Scientist: The target is a DUF2249 domain-containing protein from Rhizobium, possibly just one domain of it: MSEAQTQASEVSHVDVRTLHPGERHPKIFGTLHTLTPGGVLHITSGYEPRPLQYQLETALPGKFSWEYLEQRPEIWRVEITRLRRR

The starting design is a 92-residue minibinder: MSIKMQKFLDSLMEILAKRYGVHLEVVAVNGKFVPWVQFKGVILHGAVSSEKDIVPMIVELLKELERRLGDEDVKKAIVEVKKQYELYLASQ

Predicted structure:
Amino acid sequence: MSEAQTQASEVSHVDVRTLHPGERHPKIFGTLHTLTPGGVLHITSGYEPRPLQYQLETALPGKFSWEYLEQRPEIWRVEITRLRRR
Amino acid sequence: MSIKMQKFLDSLMEILAKRYGVHLEVVAVNGKFVPWVQFKGVILHGAVSSEKDIVPMIVELLKELERRLGDEDVKKAIVEVKKQYELYLASQ
Repeated sequence: MSEAQTQASEVSHVDVRTLHPGERHPKIFGTLHTLTPGGVLHITSGYEPRPLQYQLETALPGKFSWEYLEQRPEIWRVEITRLRRR
Repeated sequence: MSIKMQKFLDSLMEILAKRYGVHLEVVAVNGKFVPWVQFKGVILHGAVSSEKDIVPMIVELLKELERRLGDEDVKKAIVEVKKQYELYLASQ
């Protein structure tokens, strides 16, 4: 089993619940812009993050994937991956 | 979006969430502003082309939430948004 291969993945984390409204966009997009292809950002939110999903799909089509890790009324978690091909 | 409007919206977002449980966000995409409101699992959004129309759209979205849900907190949120916006406009 090759453990060394898993060390190349970077996983960044942003918990929106700990941020004031004005800090959220800069933190999220600042982090997204630092991802290399294959890089991953996990977001934790207290509400369904539809506005962010819409923004990524509309302004940056094909750049990121979106996968829910948690979909509960009071906690939402999303895995955003920087896609290699675009 | 102007810095003054951004700061106003950030403050409004915090007020609505803390006092009324209304989640407000405004995203800027492709030359438009897209306000989103979410309350008790109901999510609504609109789109406007001008900064001056953002808050009027937020009010319209909240009125639709009130119509669907009849919730007193949504009614109070509408009053708060109008009050805060009036103060904002007076400060320009």

Where do they meet?

Colleague: The binder's first helix rests on target P21 and G22. Its three-stranded sheet covers the target loop bearing Y47 and E48, and the helical surface formed by R50, P51, Y54, Q55, T58 and A59. However plausible they seem, all the structures and binding effects here are computed, not measured.

Scientist: The first trial is D10L, in the binder's first helix, where the aspartate lies against target P21 and G22. Is the prediction gain, loss or neutral?

Colleague: Neutral. Leucine touches the same residues, while binder M13 loses contact with P21. Any benefit from a greasier side chain may be offset by that loss. The starting design remains the incumbent, our best so far.

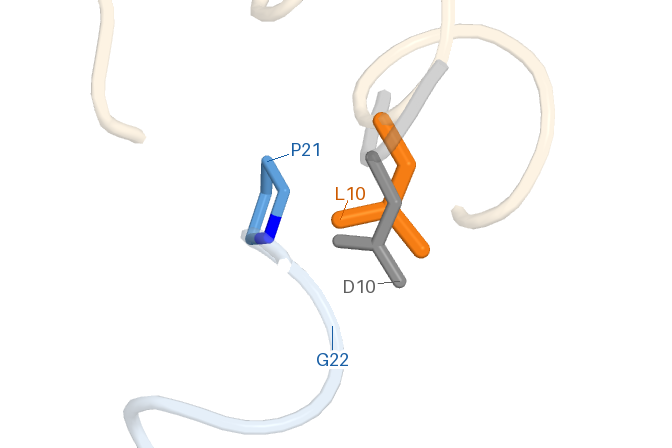
D10L beside target P21 and G22, with the old side chain gray, the new one orange and target residues blue. The close-ups each come from a single predicted structure, whose polar contacts are dashed; only those that persist from model to model count as bonds in the text.

Scientist: W36, on the binder's second strand, sits against target R50, P51 and Y54. True or false: W36F would boost predicted affinity.

Colleague: True, predicted affinity goes up, and W36F is carried forward. Phenylalanine keeps those partners, although binder V27 slips off P51. The smaller, wholly nonpolar ring probably fits this patch more comfortably.

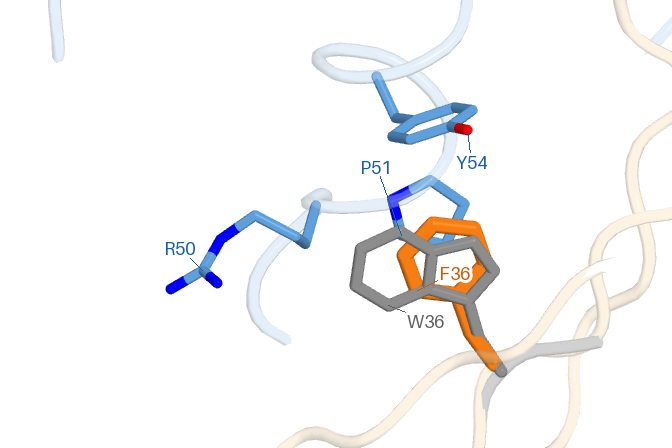
W36F with target R50, P51 and Y54.

Scientist: In the new incumbent, E25 on the first strand touches target P51. Is E25Q predicted to be a gain-of-affinity mutation?

Colleague: No, it reduces predicted affinity. Glutamine still reaches P51, but binder D10 loses touch with P21. Since the two side chains have nearly the same shape, the negative charge may be what matters.

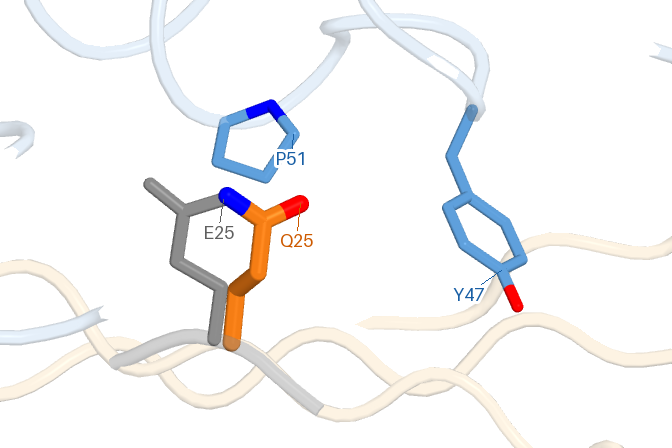
E25Q with target Y47 and P51.

Scientist: F36 contacts target R50, P51 and Y54. Is F36L expected to be favourable or unfavourable for binding?

Colleague: Strongly unfavourable in the prediction. The variant has no reliably placed complex, so I can't describe its contacts. Leucine is hydrophobic too, but perhaps can't replace a flat ring against the proline and tyrosine.

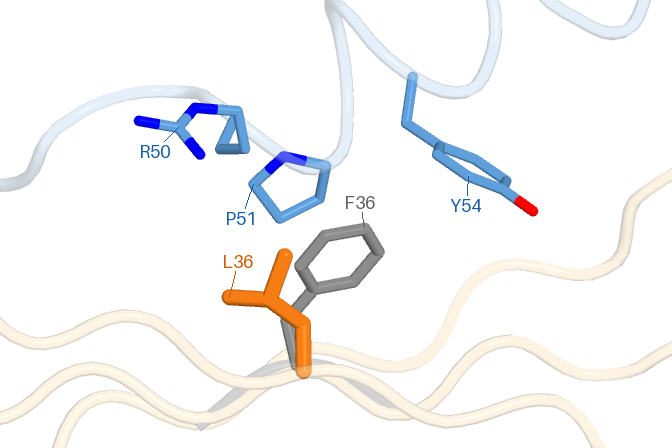
F36L laid onto the earlier design's pose, with target R50, P51 and Y54.

Scientist: Binder D10 now touches only target P21. Is the D10Y variant predicted to be a poorer binder than the incumbent?

Colleague: No, a better one, and it joins W36F in the incumbent. Tyrosine covers both P21 and G22. The sheet gains contacts too: binder E25 with target Y47, V27 with P51, and V29 with A59. Proline and glycine offer an exposed surface that a ring can lie on, which may settle the whole binder.

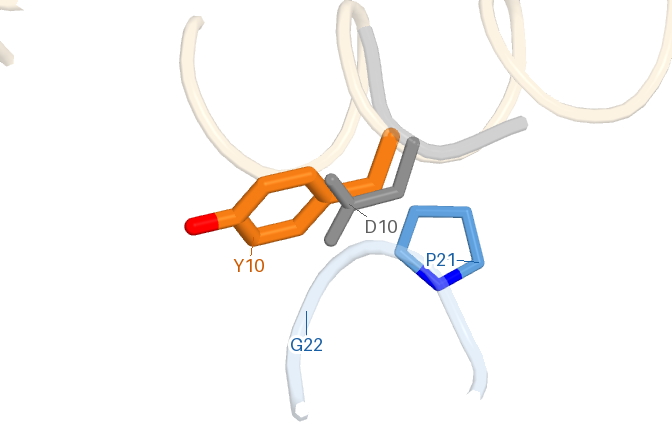
D10Y with target P21 and G22.

Scientist: A28, on the first strand, only grazes target Q55. How would you label A28D: predicted gain, loss or neutral?

Colleague: Neutral, so it isn't kept. Aspartate also just brushes Q55. Binder N30 gains a hydrogen bond to the backbone of target T58, without evident benefit. Side chain 28 seems too peripheral to matter much.

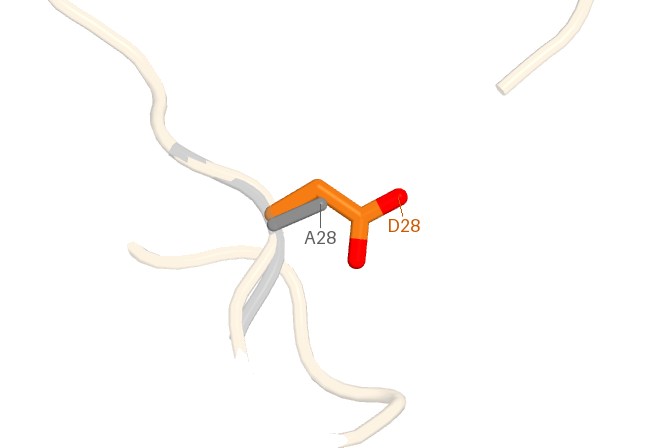
A28D, with no target residue near enough to be drawn.

Scientist: In this incumbent, E25 hydrogen-bonds to target Y47 and rests on both Y47 and P51. True or false: E25F would raise modelled affinity.

Colleague: False; modelled affinity falls sharply. Phenylalanine touches both residues but cannot make the hydrogen bond. Binder M13 and E14 also come off P21, and Q38 off Y47. A bulky, uncharged ring here may push the neighbouring parts of the interface out of position.

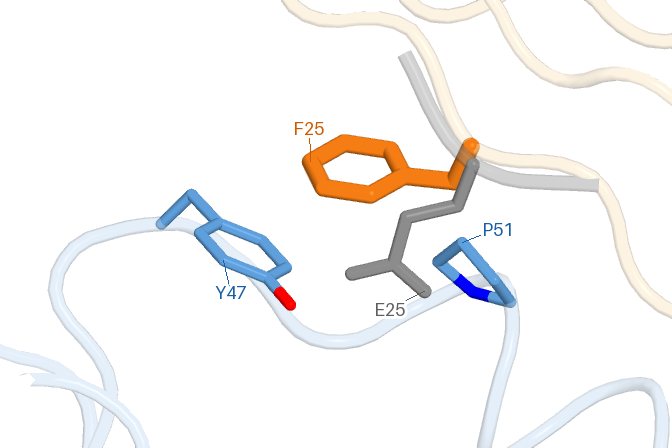
E25F with target Y47 and P51.

Scientist: Y10 covers target P21 and G22. Does Y10H come out as a gain in predicted affinity?

Colleague: No, as a loss. Histidine keeps both partners, but binder E25 loses its hold on Y47, hydrogen bond included. The smaller, more polar ring is probably a poorer cover for this patch.

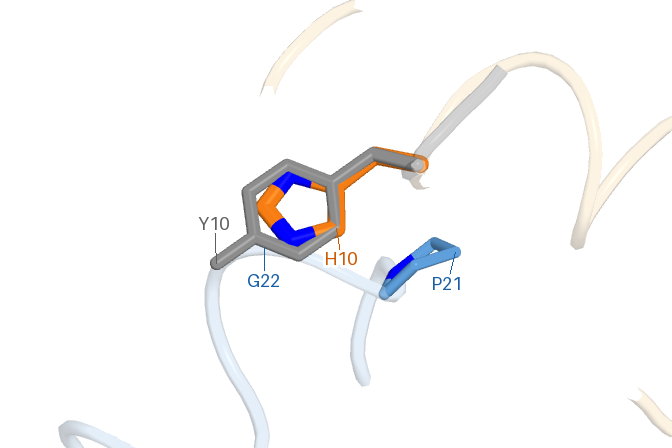
Y10H with target P21 and G22.

Scientist: L16, in the first helix, has no consistent contact with the target. Is L16I favourable or unfavourable for predicted binding?

Colleague: Neither; it looks neutral, and leucine stays. Isoleucine makes no lasting contact either. Binder E25 loses Y47 and V29 loses A59, which suggests that those contacts are dispensable.

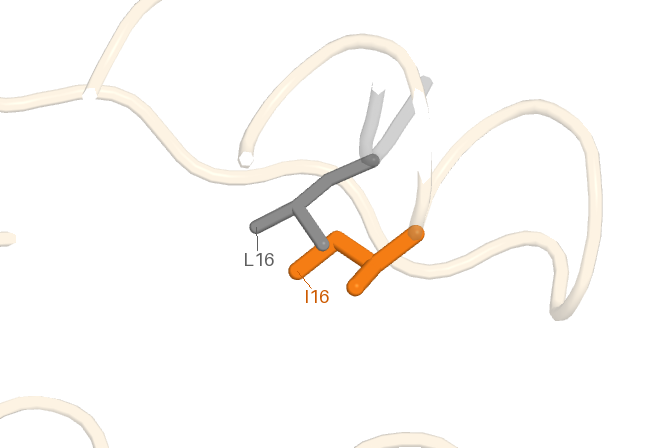
L16I, with no target residue within drawing range.

Scientist: Back to E25, with its hydrogen bond to target Y47 and its contacts with Y47 and P51. Is the E25D variant expected to bind more poorly than the incumbent?

Colleague: No, it is predicted to bind better, and is carried forward with W36F and D10Y. Aspartate touches only P51, giving up Y47, so the contacts don't explain the gain. Taken with the glutamine and phenylalanine results, it suggests a preference for a short, negatively charged side chain.

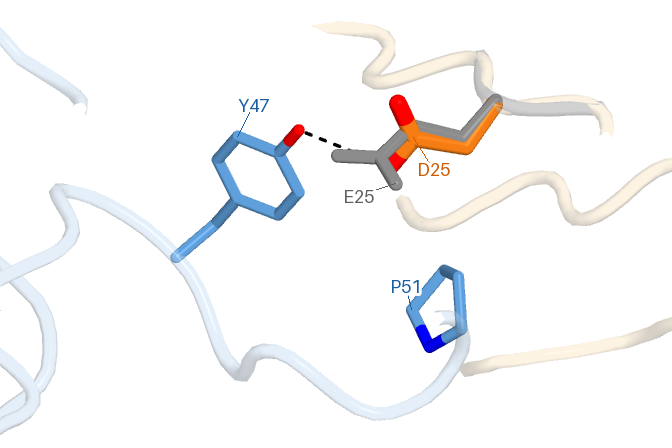
E25D with target Y47 and P51.

Scientist: H45, on the binder's third strand, hardly reaches target Y54. Gain, loss or neutral for H45R in the predictions?

Colleague: Neutral. The longer arginine does lie against Y54, and binder E14 gains a hydrogen bond to target H20. Perhaps such contacts at the rim barely repay the cost of immobilising flexible side chains. The incumbent stands.

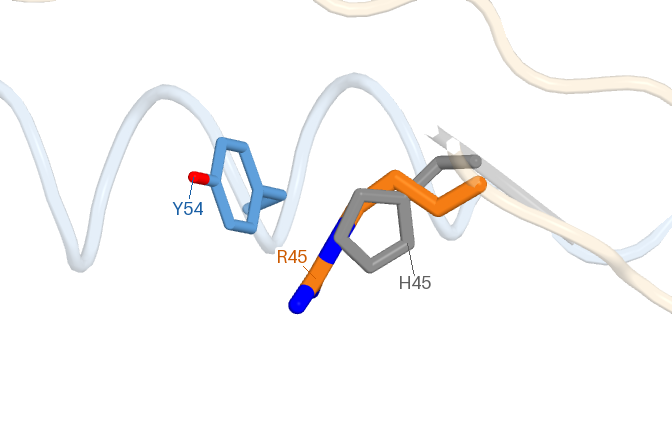
H45R with target Y54.

Scientist: True or false: replacing the tyrosine over target P21 and G22, with Y10W, would boost predicted affinity.

Colleague: False; predicted affinity stays level, and tyrosine is retained. Tryptophan covers the same residues. The patch apparently has room for a larger ring system but nothing more to offer it.

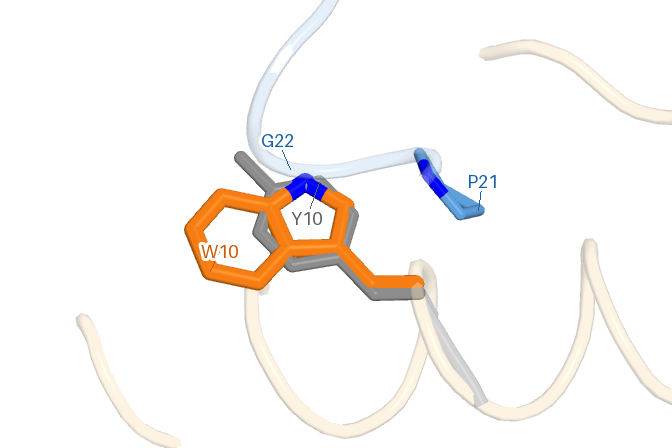
Y10W with target P21 and G22.

Scientist: F36 still sits against target R50, P51 and Y54. Is F36Y a gain-of-affinity mutation in the model?

Colleague: No, it lowers modelled affinity. Tyrosine has the same partners, so the contacts alone give no reason. Its hydroxyl may be crowded, or shielded from water without a good hydrogen bond. That would fit phenylalanine also beating tryptophan, which is larger and carries a polar group.

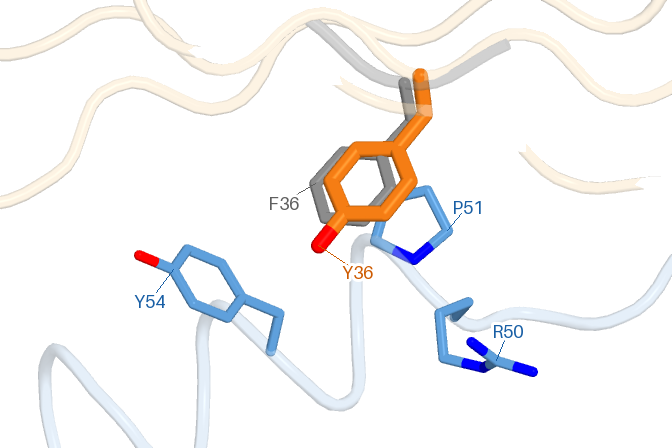
F36Y with target R50, P51 and Y54.

Scientist: Now A28V, at the alanine that skims target Q55. Favourable or unfavourable for computed binding?

Colleague: Neither; it comes out about level and isn't adopted. Residue 28 now hydrogen-bonds to Q55, but through its backbone, which needs no particular side chain. As with aspartate, the position looks tolerant.

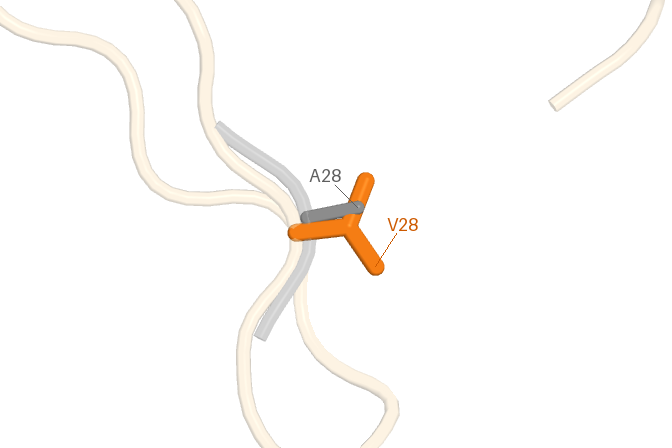
A28V, with no target residue close enough to appear.

Scientist: Y10F removes the hydroxyl from the ring lying on target P21 and G22. Is that variant a poorer predicted binder than the incumbent?

Colleague: No, an equivalent one, so Y10 stays. Phenylalanine keeps both contacts. The benefit at this position probably comes from the aromatic face, with little from the hydroxyl.

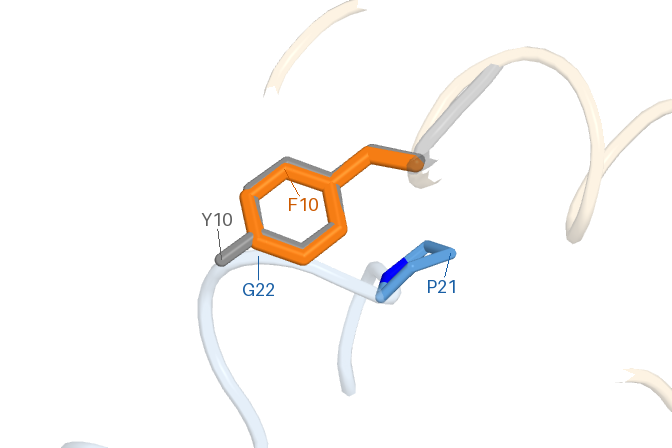
Y10F with target P21 and G22.

Scientist: And Y10R, at that same tyrosine on target P21 and G22? Label its predicted effect as gain, loss or neutral.

Colleague: A large loss. Arginine touches G22 but loses P21. A flexible, positively charged side chain is likely a poor substitute for a broad ring on the proline, and the target's own arginines in this region may make the charge unwelcome.

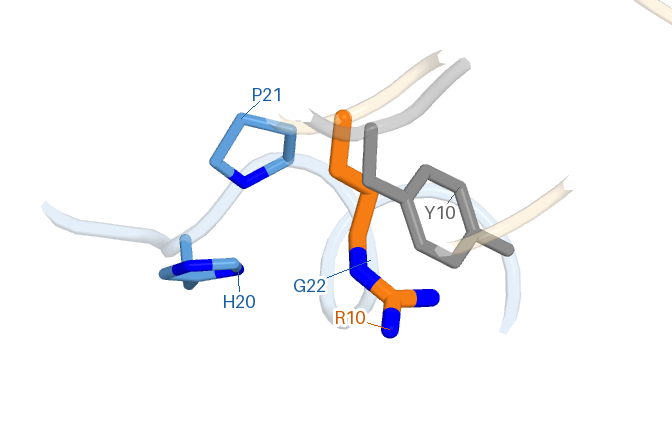
Y10R with target H20, P21 and G22.

Scientist: V27, on the first strand, nestles against target P51 and Q55. True or false: V27Y would improve predicted affinity.

Colleague: False; predicted affinity drops steeply. Tyrosine keeps Q55 but trades P51 for Y54, and binder V29 loses its own contact with Y54. The ring seems too big for valine's space, so it intrudes on its neighbour's.

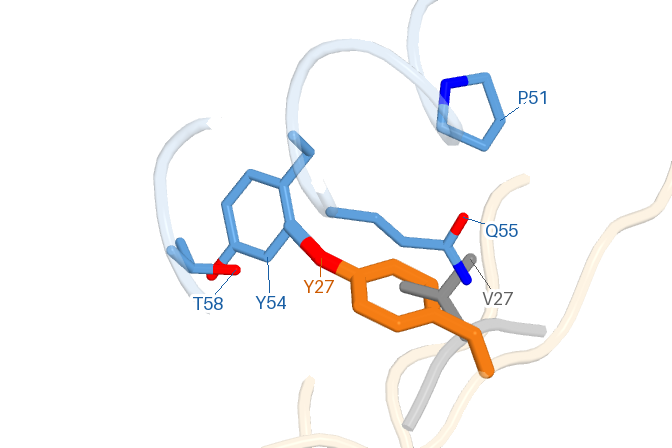
V27Y with target P51, Y54, Q55 and T58.

Scientist: F36M changes the ring that meets target R50, P51 and Y54. Is it expected to gain affinity?

Colleague: No, predicted affinity is greatly reduced. Methionine reaches the same residues, but binder V29 again loses Y54. Together with leucine, this suggests that being hydrophobic is not enough here, and that a rigid, flat ring is needed.

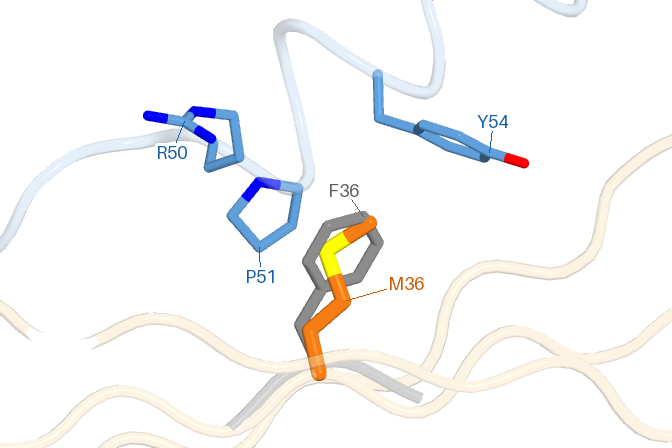
F36M with target R50, P51 and Y54.

Scientist: Which design comes out best overall?

Colleague: The one carrying D10Y, E25D and W36F. It is predicted to bind far better than the starting design, and its interface is modelled with confidence. Its sequence is: MSIKMQKFLYSLMEILAKRYGVHLDVVAVNGKFVPFVQFKGVILHGAVSSEKDIVPMIVELLKELERRLGDEDVKKAIVEVKKQYELYLASQ

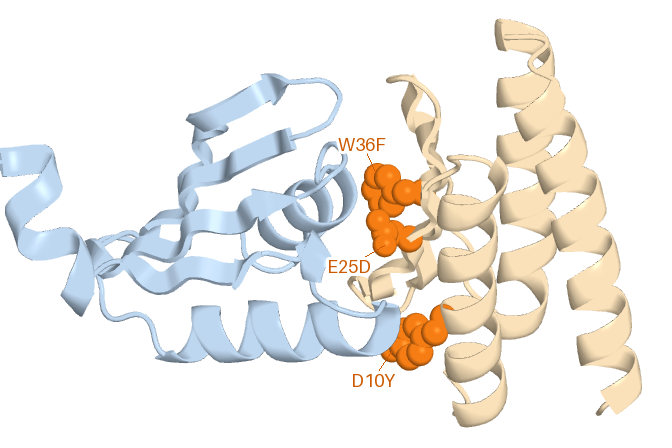
The whole final complex, with the target pale blue, the binder pale orange and the side chains that differ from the start as orange spheres.

Scientist: So what does this target want from a binder?

Colleague: The predictions favor phenylalanine at binder position 36, against target R50, P51 and Y54. Tryptophan and tyrosine do less well, and leucine and methionine much less well. At position 10 they favor a large aromatic over target P21 and G22: tyrosine, phenylalanine and tryptophan serve about equally, while histidine and especially arginine are best avoided. At 25, beside target P51, they favor a short acid over glutamate, and disfavor glutamine and above all phenylalanine. At 27, a compact valine against target P51 and Q55 is much preferred to tyrosine.

The rest of the modelled interface comes from positions that were not varied. Binder M13 touches target P21, H23 touches Y47, V29 and V34 cover Y54 and its surroundings, I43 lies on E48 and R50, and Q38 hydrogen-bonds to the backbone of E48. The mutations tried at 16, 28 and 45 make little difference. Overall, the predictions favor well-fitted rings on the two target prolines, with compact side chains at 25 and 27, over added bulk there or extra hydrogen bonds at the rim.